# Substitutions in a minibinder against a clostridial DUF1540 protein

A helical glutamate, set among other acidic side chains and a leucine-bearing loop, marked the binding site on the target, a DUF1540 domain-containing protein from Clostridia. An 85-residue minibinder faced this site with its second helix and an N-terminal loop.

Target sequence: MGNLNCNAASCMHNCDNQCCLNSICVEGSLACQCDETCCSDYEHQKHGSTNMCHIPKDSLTISCQATNCIYNTNKKCDADHVDISGIKAVTENDTVCTTFQARG

Starting binder sequence: SYPKLFGPMGNEEGTMRVYEKLIKGEDVEKEFLRILYKRSKKYENNPEFQKAYEEFLREFEKAKTHEEKAEAFLKFVEKARAALQ

A model of the two together, with the target as the first chain:
């Protein structure tokens, strides 16, 4: 489990740059750089929609398909802090795990 | 080669690895399409790249076999490389 900051304010699970889910999955099995990853649990908040989450989590379980990331151990993220970027996101593919670092 | 088109797929060897995975029907299509989508945003002001990308999406959607999907990919790579010259 790790700390998460996420600026995808358009996600219905986002509250104050935190996530209200107990777990998320980062995709990017072919990723060699961070902009080739995404949060697959992103859900776009439609106009008039009410945020369904009122209790953000300090830490959560982060699964990760990006096996080329140095923090990936058996498809789980062991980084102490994860940043998800998606300021203008309208789909999950507009999000990025900026903590991703390629093994080299 | 054109490393900025795809991370590890920016050269001939990387292109052939993706081609082989598509031919075999490996479960890489979602990841591959994500990379292309992100490149389409990076090159949104390049009309030749956008034409190649849109042609690819139509051909890939119509493809009925893994071979047809892989051929759509190769055609796209050739056109995208030309557009980024």
């Amino acid at each position: 489990m790790g700390n998460l900051n996420c600026n995808a304010a358009s996600c219905m699970h986002n509250c104050d740059n935190q996530c209200c889910l107990n777990s998320i999955c980062v995709e990017g099995s072919l990723a060699c750089q961070c902009d080739e990853t995404c949060c697959s649990d992103y859900e776009h908040q439609k106009h008039g929609s009410t945020n369904m989450c009122h209790i953000p989590k300090d830490s959560l379980t982060i699964s990760c398909q990006a096996t080329n990331c140095i923090y990936n151990t058996n498809k789980k993220c062991d980084a102490d802090h994860v940043d998800i970027s998606g300021i203008k996101a309208v789909t999950e593919n507009d999000t990025v795990c900026t903590t991703f670092q390629a093994r080299g | 080669s054109y490393p900025k088109l795809f991370g590890p797929m920016g050269n001939e060897e990387g292109t052939m690895r993706v081609y082989e995975k598509l031919i075999k029907g490996e479960d890489v299509e979602k990841e591959f399409l994500r990379i292309l989508y992100k490149r389409s945003k990076k090159y949104e002001n390049n009309p030749e790249f956008q034409k190649a990308y849109e042609e690819f999406l139509r051909e890939f959607e119509k493809a009925k076999t893994h071979e047809e999907k892989a051929e759509a990919f190769l055609k796209f790579v050739e056109k995208a490389r030309a557009a980024l010259q």

All structures and effects on binding came from a structure prediction model and are presumably fair estimates, but none was measured. Each design was built on and compared with the template, the best design up to that point. Substitutions always refer to the binder.

## R39D

R39, in helix 2, formed a salt bridge with target E36. Aspartate here reduced predicted binding. The binder could not be placed reliably, probably because the reversed charge repelled E36.

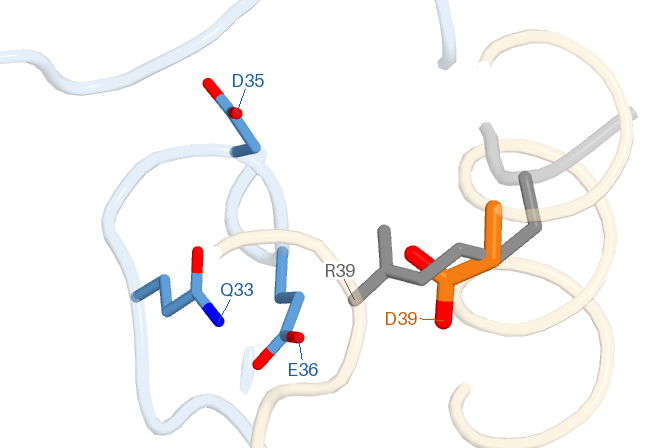
R39D near target Q33, D35 and E36, with the old side chain gray, the new one orange and target residues blue. Dashes in these pictures mark polar contacts in a single prediction; some don't hold up in repeat predictions, and the text doesn't count them.

## R34K

R34, in helix 2, paired with target E27, packed against C38 and N93, and hydrogen-bonded to N93. With lysine, computed binding went down, and the complex became uncertain. Since the charge was kept, arginine's reach and branched hydrogen-bonding group likely mattered.

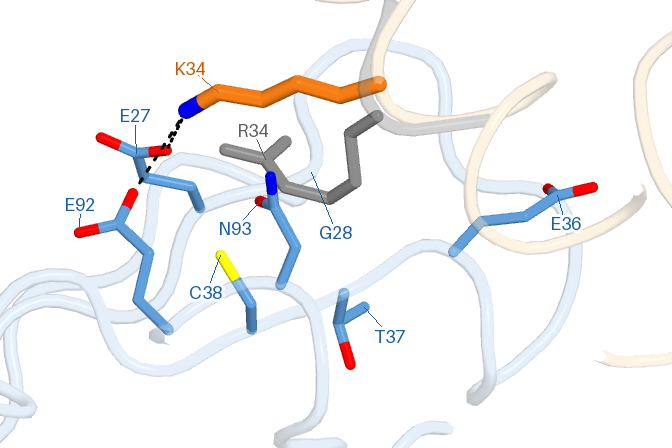
R34K near target E27, C38 and N93.

## K30L, R34Y and I35K

Along with R34, this design replaced K30, which formed salt bridges with target E27 and E92, and I35, which lay against target E36. Predicted binding was greatly reduced. No dependable structure emerged, although losing the salt bridges plausibly contributed.

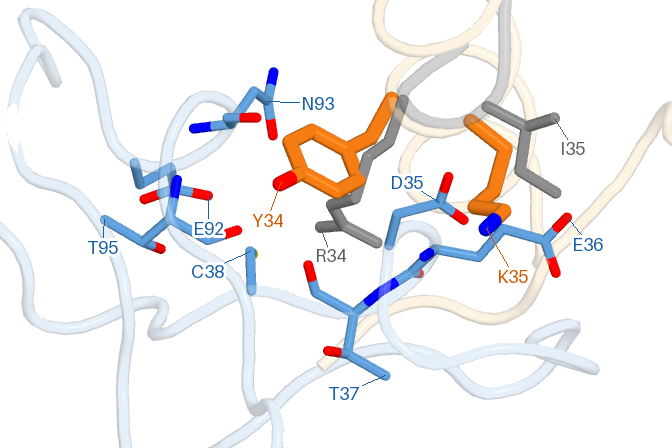
R34Y and I35K, laid onto the template's pose, near target E36, C38 and N93.

## M9F, E31D and P47K

E31, in helix 2, lay along target G28 to L30 and hydrogen-bonded to that loop's backbone, close to the like-charged E27. Binder M9 (loop) and P47 (helix 3) had no lasting target contact. Predicted binding was essentially unchanged, and the template was kept. D31 still lay along the loop and bonded to the backbone and side chain of target S29, apparently an adequate replacement.

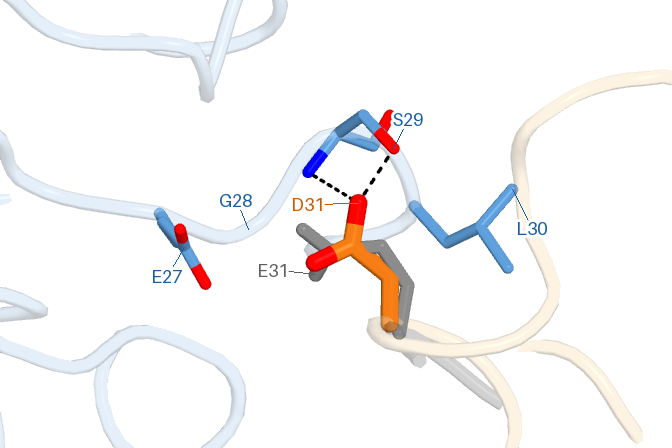
E31D beside target E27 to L30.

## G7S, K30L and F32L

Loop residue G7 made a backbone hydrogen bond to target E36, K30 paired with target E27 and E92, and F32 in helix 2 grazed target L30. Computed binding went down. Without a trustworthy model of the complex, the cause remained unclear.

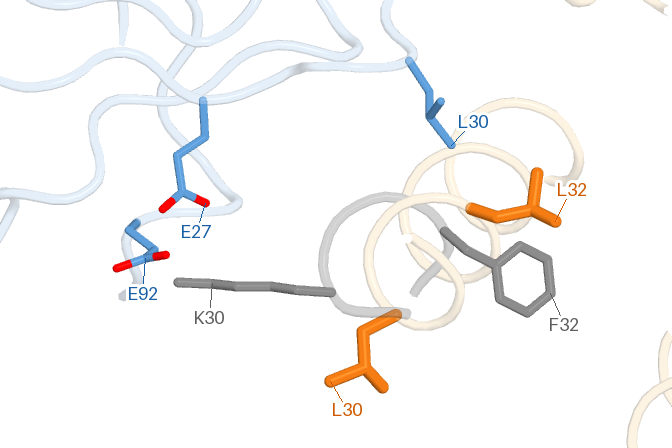
K30L and F32L near target E27, L30 and E92.

## R34V

Valine replaced the arginine that contacted target E27, C38 and N93. Predicted binding was reduced, and the binder's position became uncertain. A short, nonpolar side chain presumably could not reproduce arginine's polar contacts.

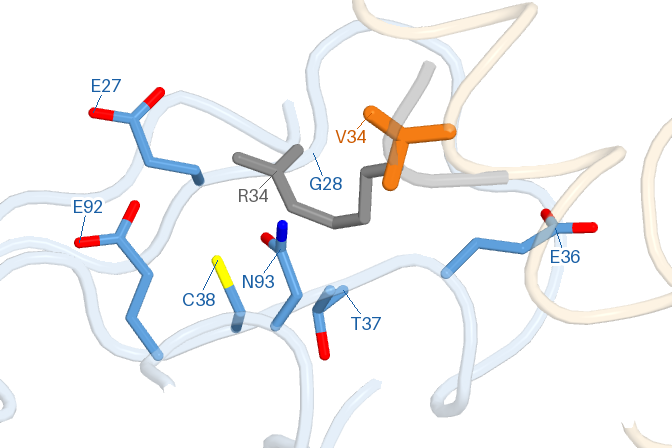
R34V near target E27, C38 and N93.

## G7Q, E31K and R39V

G7 and R39 both engaged target E36, while E31 held the target loop at G28 to L30. Computed binding went down sharply, with no reliable arrangement of the chains. Any relief of repulsion with target E27 was apparently outweighed.

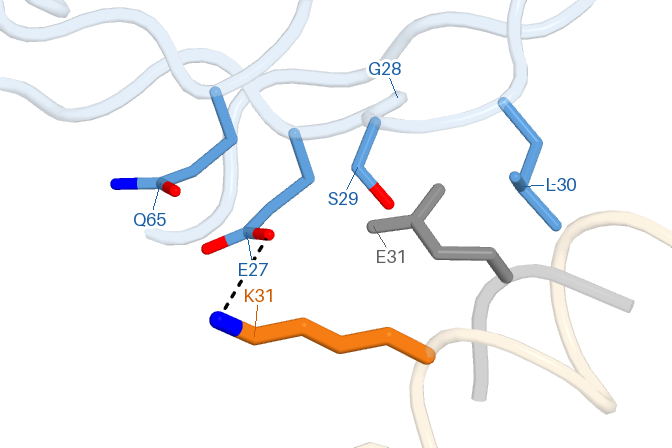
E31K near target E27 to L30 and Q65.

## P8F, E31D and R39K

Loop residue P8 rested on target C32, E31 on the G28 to L30 loop, and R39 paired with target E36. Predicted binding stayed about level, so the substitutions were not kept. F8 reached target L30, D31 bonded to target S29, and K39 retained the salt bridge, suggesting an exchange of comparable contacts.

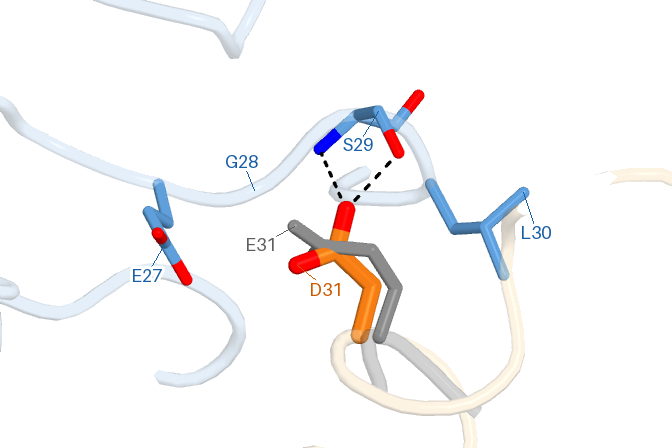
E31D with target E27, G28, S29 and L30.

## Y37T

Y37, in helix 2, packed against target N93 and D94 and hydrogen-bonded to D94. Threonine left predicted binding about the same and was not adopted. T37 made no persistent contact, binder K30 lost its salt bridges and P8 left target C32, while binder R34 and K38 gained bonds to the target backbone. The lost contacts therefore seemed replaceable.

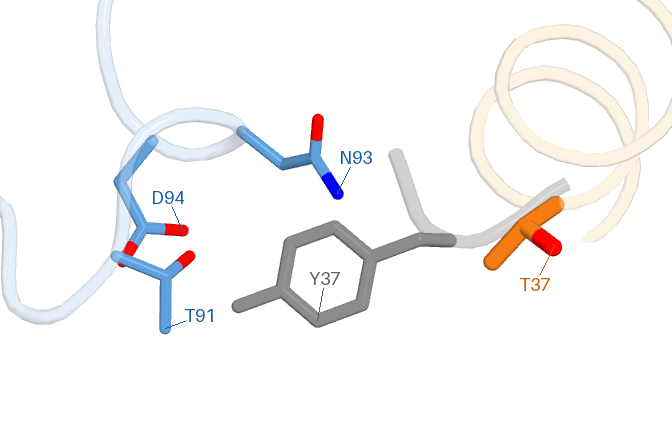
Y37T near target T91, N93 and D94.

## K30Y, E31L and R34H

K30 and R34 both paired with target E27, and E31 bonded to the backbone of target G28 and S29. Predicted binding was strongly reduced. The complex was poorly defined, perhaps because so much polar anchoring was removed at once.

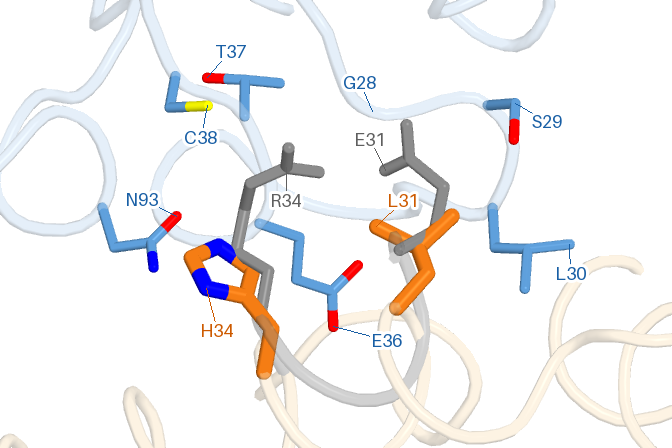
E31L and R34H near target G28 to L30, C38 and N93.

## E31F

This design altered only E31, the partner of the target's G28 and S29 backbone. Computed binding went down, and no convincing placement was found. The ring removed a like charge near target E27, but its bulk or lack of hydrogen-bonding groups probably cost more.

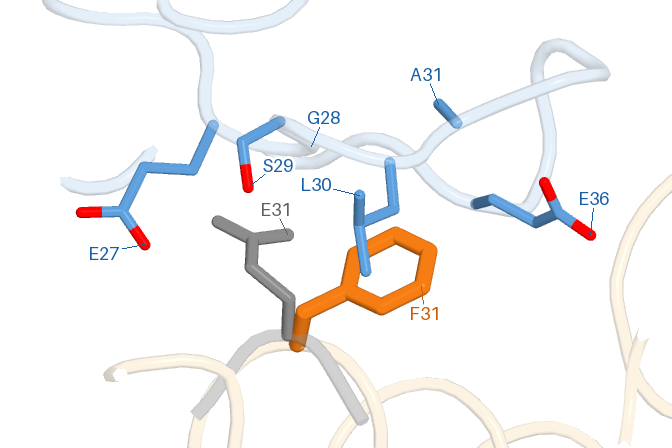
E31F beside target E27 to A31.

## E31N, Y37T and K38Y

Besides E31 on the target loop and Y37 at target N93 and D94, this design replaced K38, which bonded to the backbone of target D35, T37 and T95. Predicted binding was greatly reduced, leaving no reliable interface. Y37T alone had been neutral, pointing to the other substitutions. Tyrosine would be a poor substitute for an ammonium group nested among backbone carbonyls.

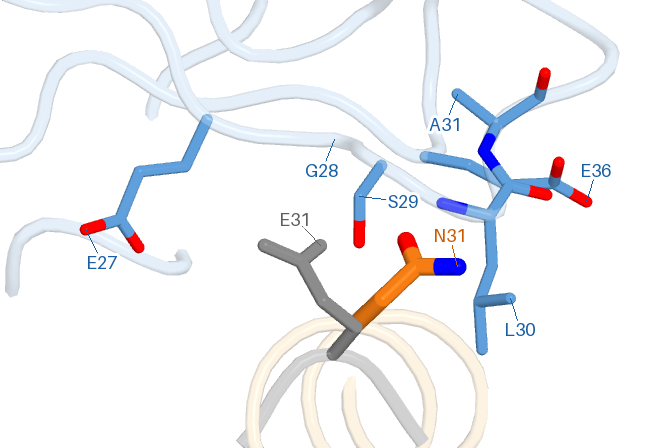
E31N, laid onto the template's pose, beside target E27 to A31.

## E31Y, F32V and R39F

E31 bonded to the target loop, F32 brushed its L30, and R39 paired with target E36. Computed binding went down steeply, and the new contacts could not be established. As with E31F, a ring at position 31 may have been partly responsible.

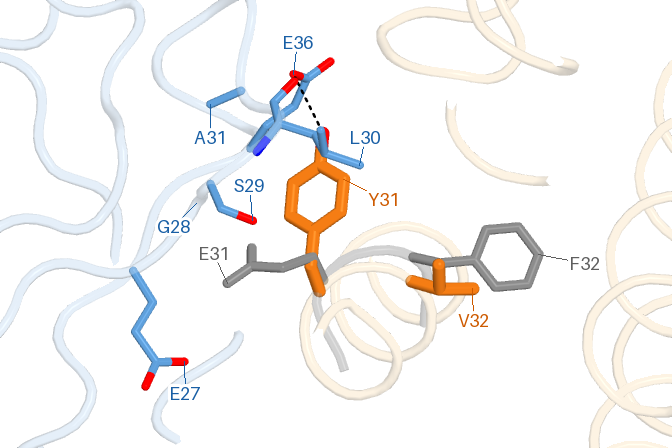
E31Y and F32V near target E27 to A31 and E36.

## P8F, Y37E and R39Y

P8 touched target C32, Y37 met target N93 and D94, and R39 paired with target E36. Predicted binding was improved, and this design replaced the starting binder as the template.

F8 packed against target L30, Y39 both lay against and hydrogen-bonded to target E36, and E37 only skimmed target N93. Binder R34 gained backbone-mediated bonds and K41 paired with target D94, while K30 lost its salt bridges. Added aromatic packing may have helped, although P8F had also appeared in a neutral design and no substitution was isolated.

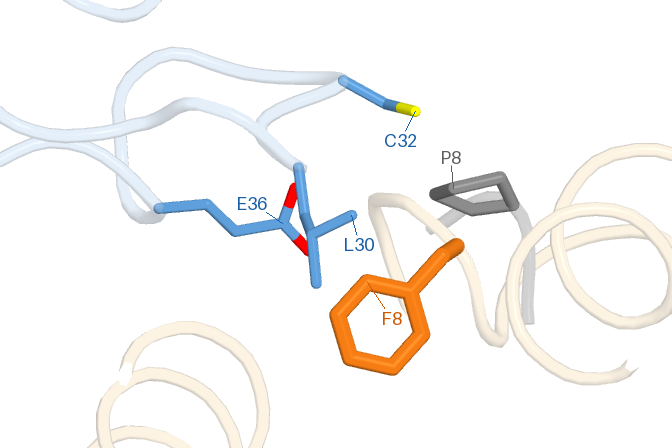
P8F near target L30, C32 and E36.

## F32L

F32 made only marginal contact with target L30. With leucine, computed binding went up, and the substitution was carried forward. L32 touched L30 just as lightly, and binder K38 gained packing against target D35, so the contacts offered little explanation. The earlier loss with G7S, K30L and F32L may have reflected the accompanying substitutions or the different template.

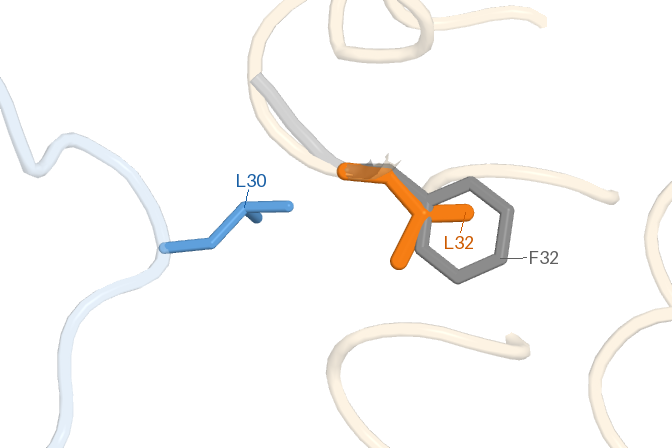
F32L beside target L30.

## F6L, K21R and E37D

Loop residue F6 lay against target Q33, K21 in helix 1 against target L30, and E37 grazed target N93. Predicted binding was improved, making this design the template.

R21 kept the L30 contact and added a hydrogen bond to the backbone of target S29. L6 and D37 touched the target only lightly. Binder F8 also settled against target C32, and L32 against target L30. A closer fit around this loop was a plausible cause.

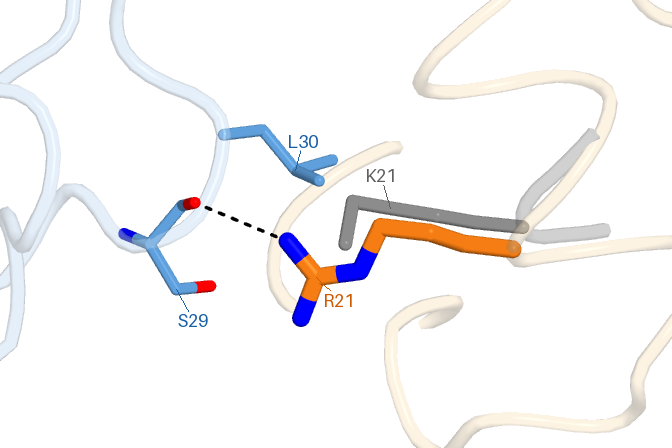
K21R beside target S29 and L30.

## N11V, R21K and E31D

R21 and E31 both bonded to the backbone of the target loop, whereas binder loop residue N11 had no stable target contact. Computed binding went down. K21 lost its hydrogen bond and merely brushed target S29 and L30, and D31 bonded to both but no longer packed against L30. Binder I35 also left L30. Because E31D had appeared in neutral designs, R21K was a reasonable but unproven suspect.

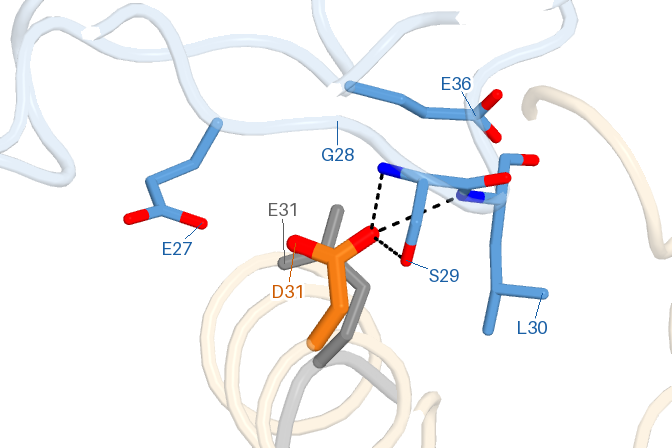
E31D near target E27 to L30 and E36.

## G7A, M16Q and Y39K

G7 skimmed target C32, Q33 and E36, and Y39 hydrogen-bonded to Q33 and E36. M16, in helix 1, made no consistent contact. Predicted binding was greatly reduced.

K39 formed salt bridges with target D35 and E36, but A7 lost touch with the target and F8 came off target L30. The new charge pairs apparently could not offset a disturbed binder loop, the loss of tyrosine, or both.

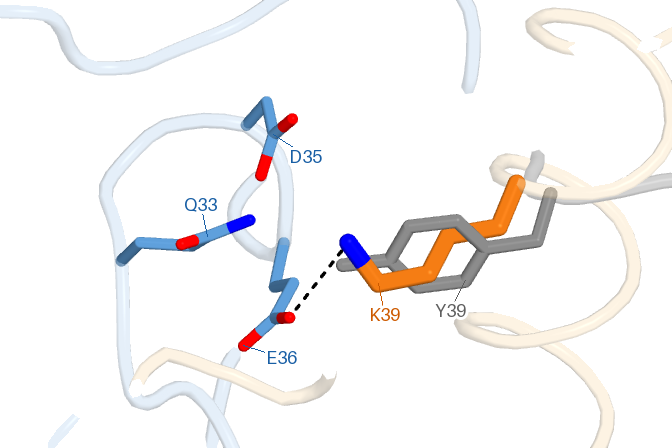
Y39K near target Q33, D35 and E36.

## L6F

L6 made only glancing contact with target E36. When phenylalanine was restored, computed binding went down. F6 packed against target Q33 again, so the contacts did not explain the loss. The larger ring may have constrained the binder loop unfavorably.

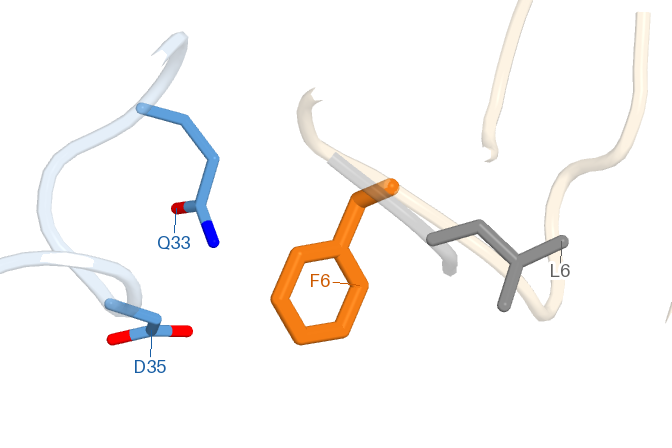
L6F near target Q33 and D35.

## F6L, P8F, K21R, F32L, Y37D and R39Y combined

The best design overall was the template established by F6L, K21R and E37D. Its predicted binding was greatly improved over the start, and its interface was modelled with confidence.

Final binder sequence: SYPKLLGFMGNEEGTMRVYERLIKGEDVEKELLRILDKYSKKYENNPEFQKAYEEFLREFEKAKTHEEKAEAFLKFVEKARAALQ

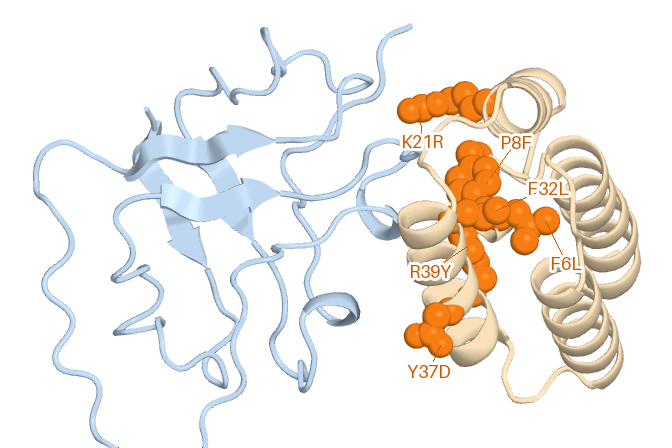
The final complex, with the target pale blue, the binder pale orange and side chains that differ from the start as orange spheres.

## What the predictions favored

The predictions favored a binder that surrounded target L30 with nonpolar surface, supplied by F8, V18, V28, L32 and I35, and that hydrogen-bonded to the target backbone. Arginine at 21 and an acidic residue at 31 held the loop around target S29. Arginine at 34 and lysine at 38 engaged the backbone around target E36 and N93. Tyrosine at 39 offered both packing and hydrogen bonding to target E36, although it was never tested alone. Leucine was preferred to phenylalanine at 6 and 32, while position 37 accepted varied polar residues.

The predictions disfavored replacing R34, even with lysine, and placing aspartate at 39 or an aromatic ring at 31. Designs that replaced G7 or K38 also fared poorly, though always alongside other substitutions. Despite the site's acidity, positive charge alone was not enough to improve computed binding, which appeared to depend on side-chain shape and well-placed hydrogen bonds.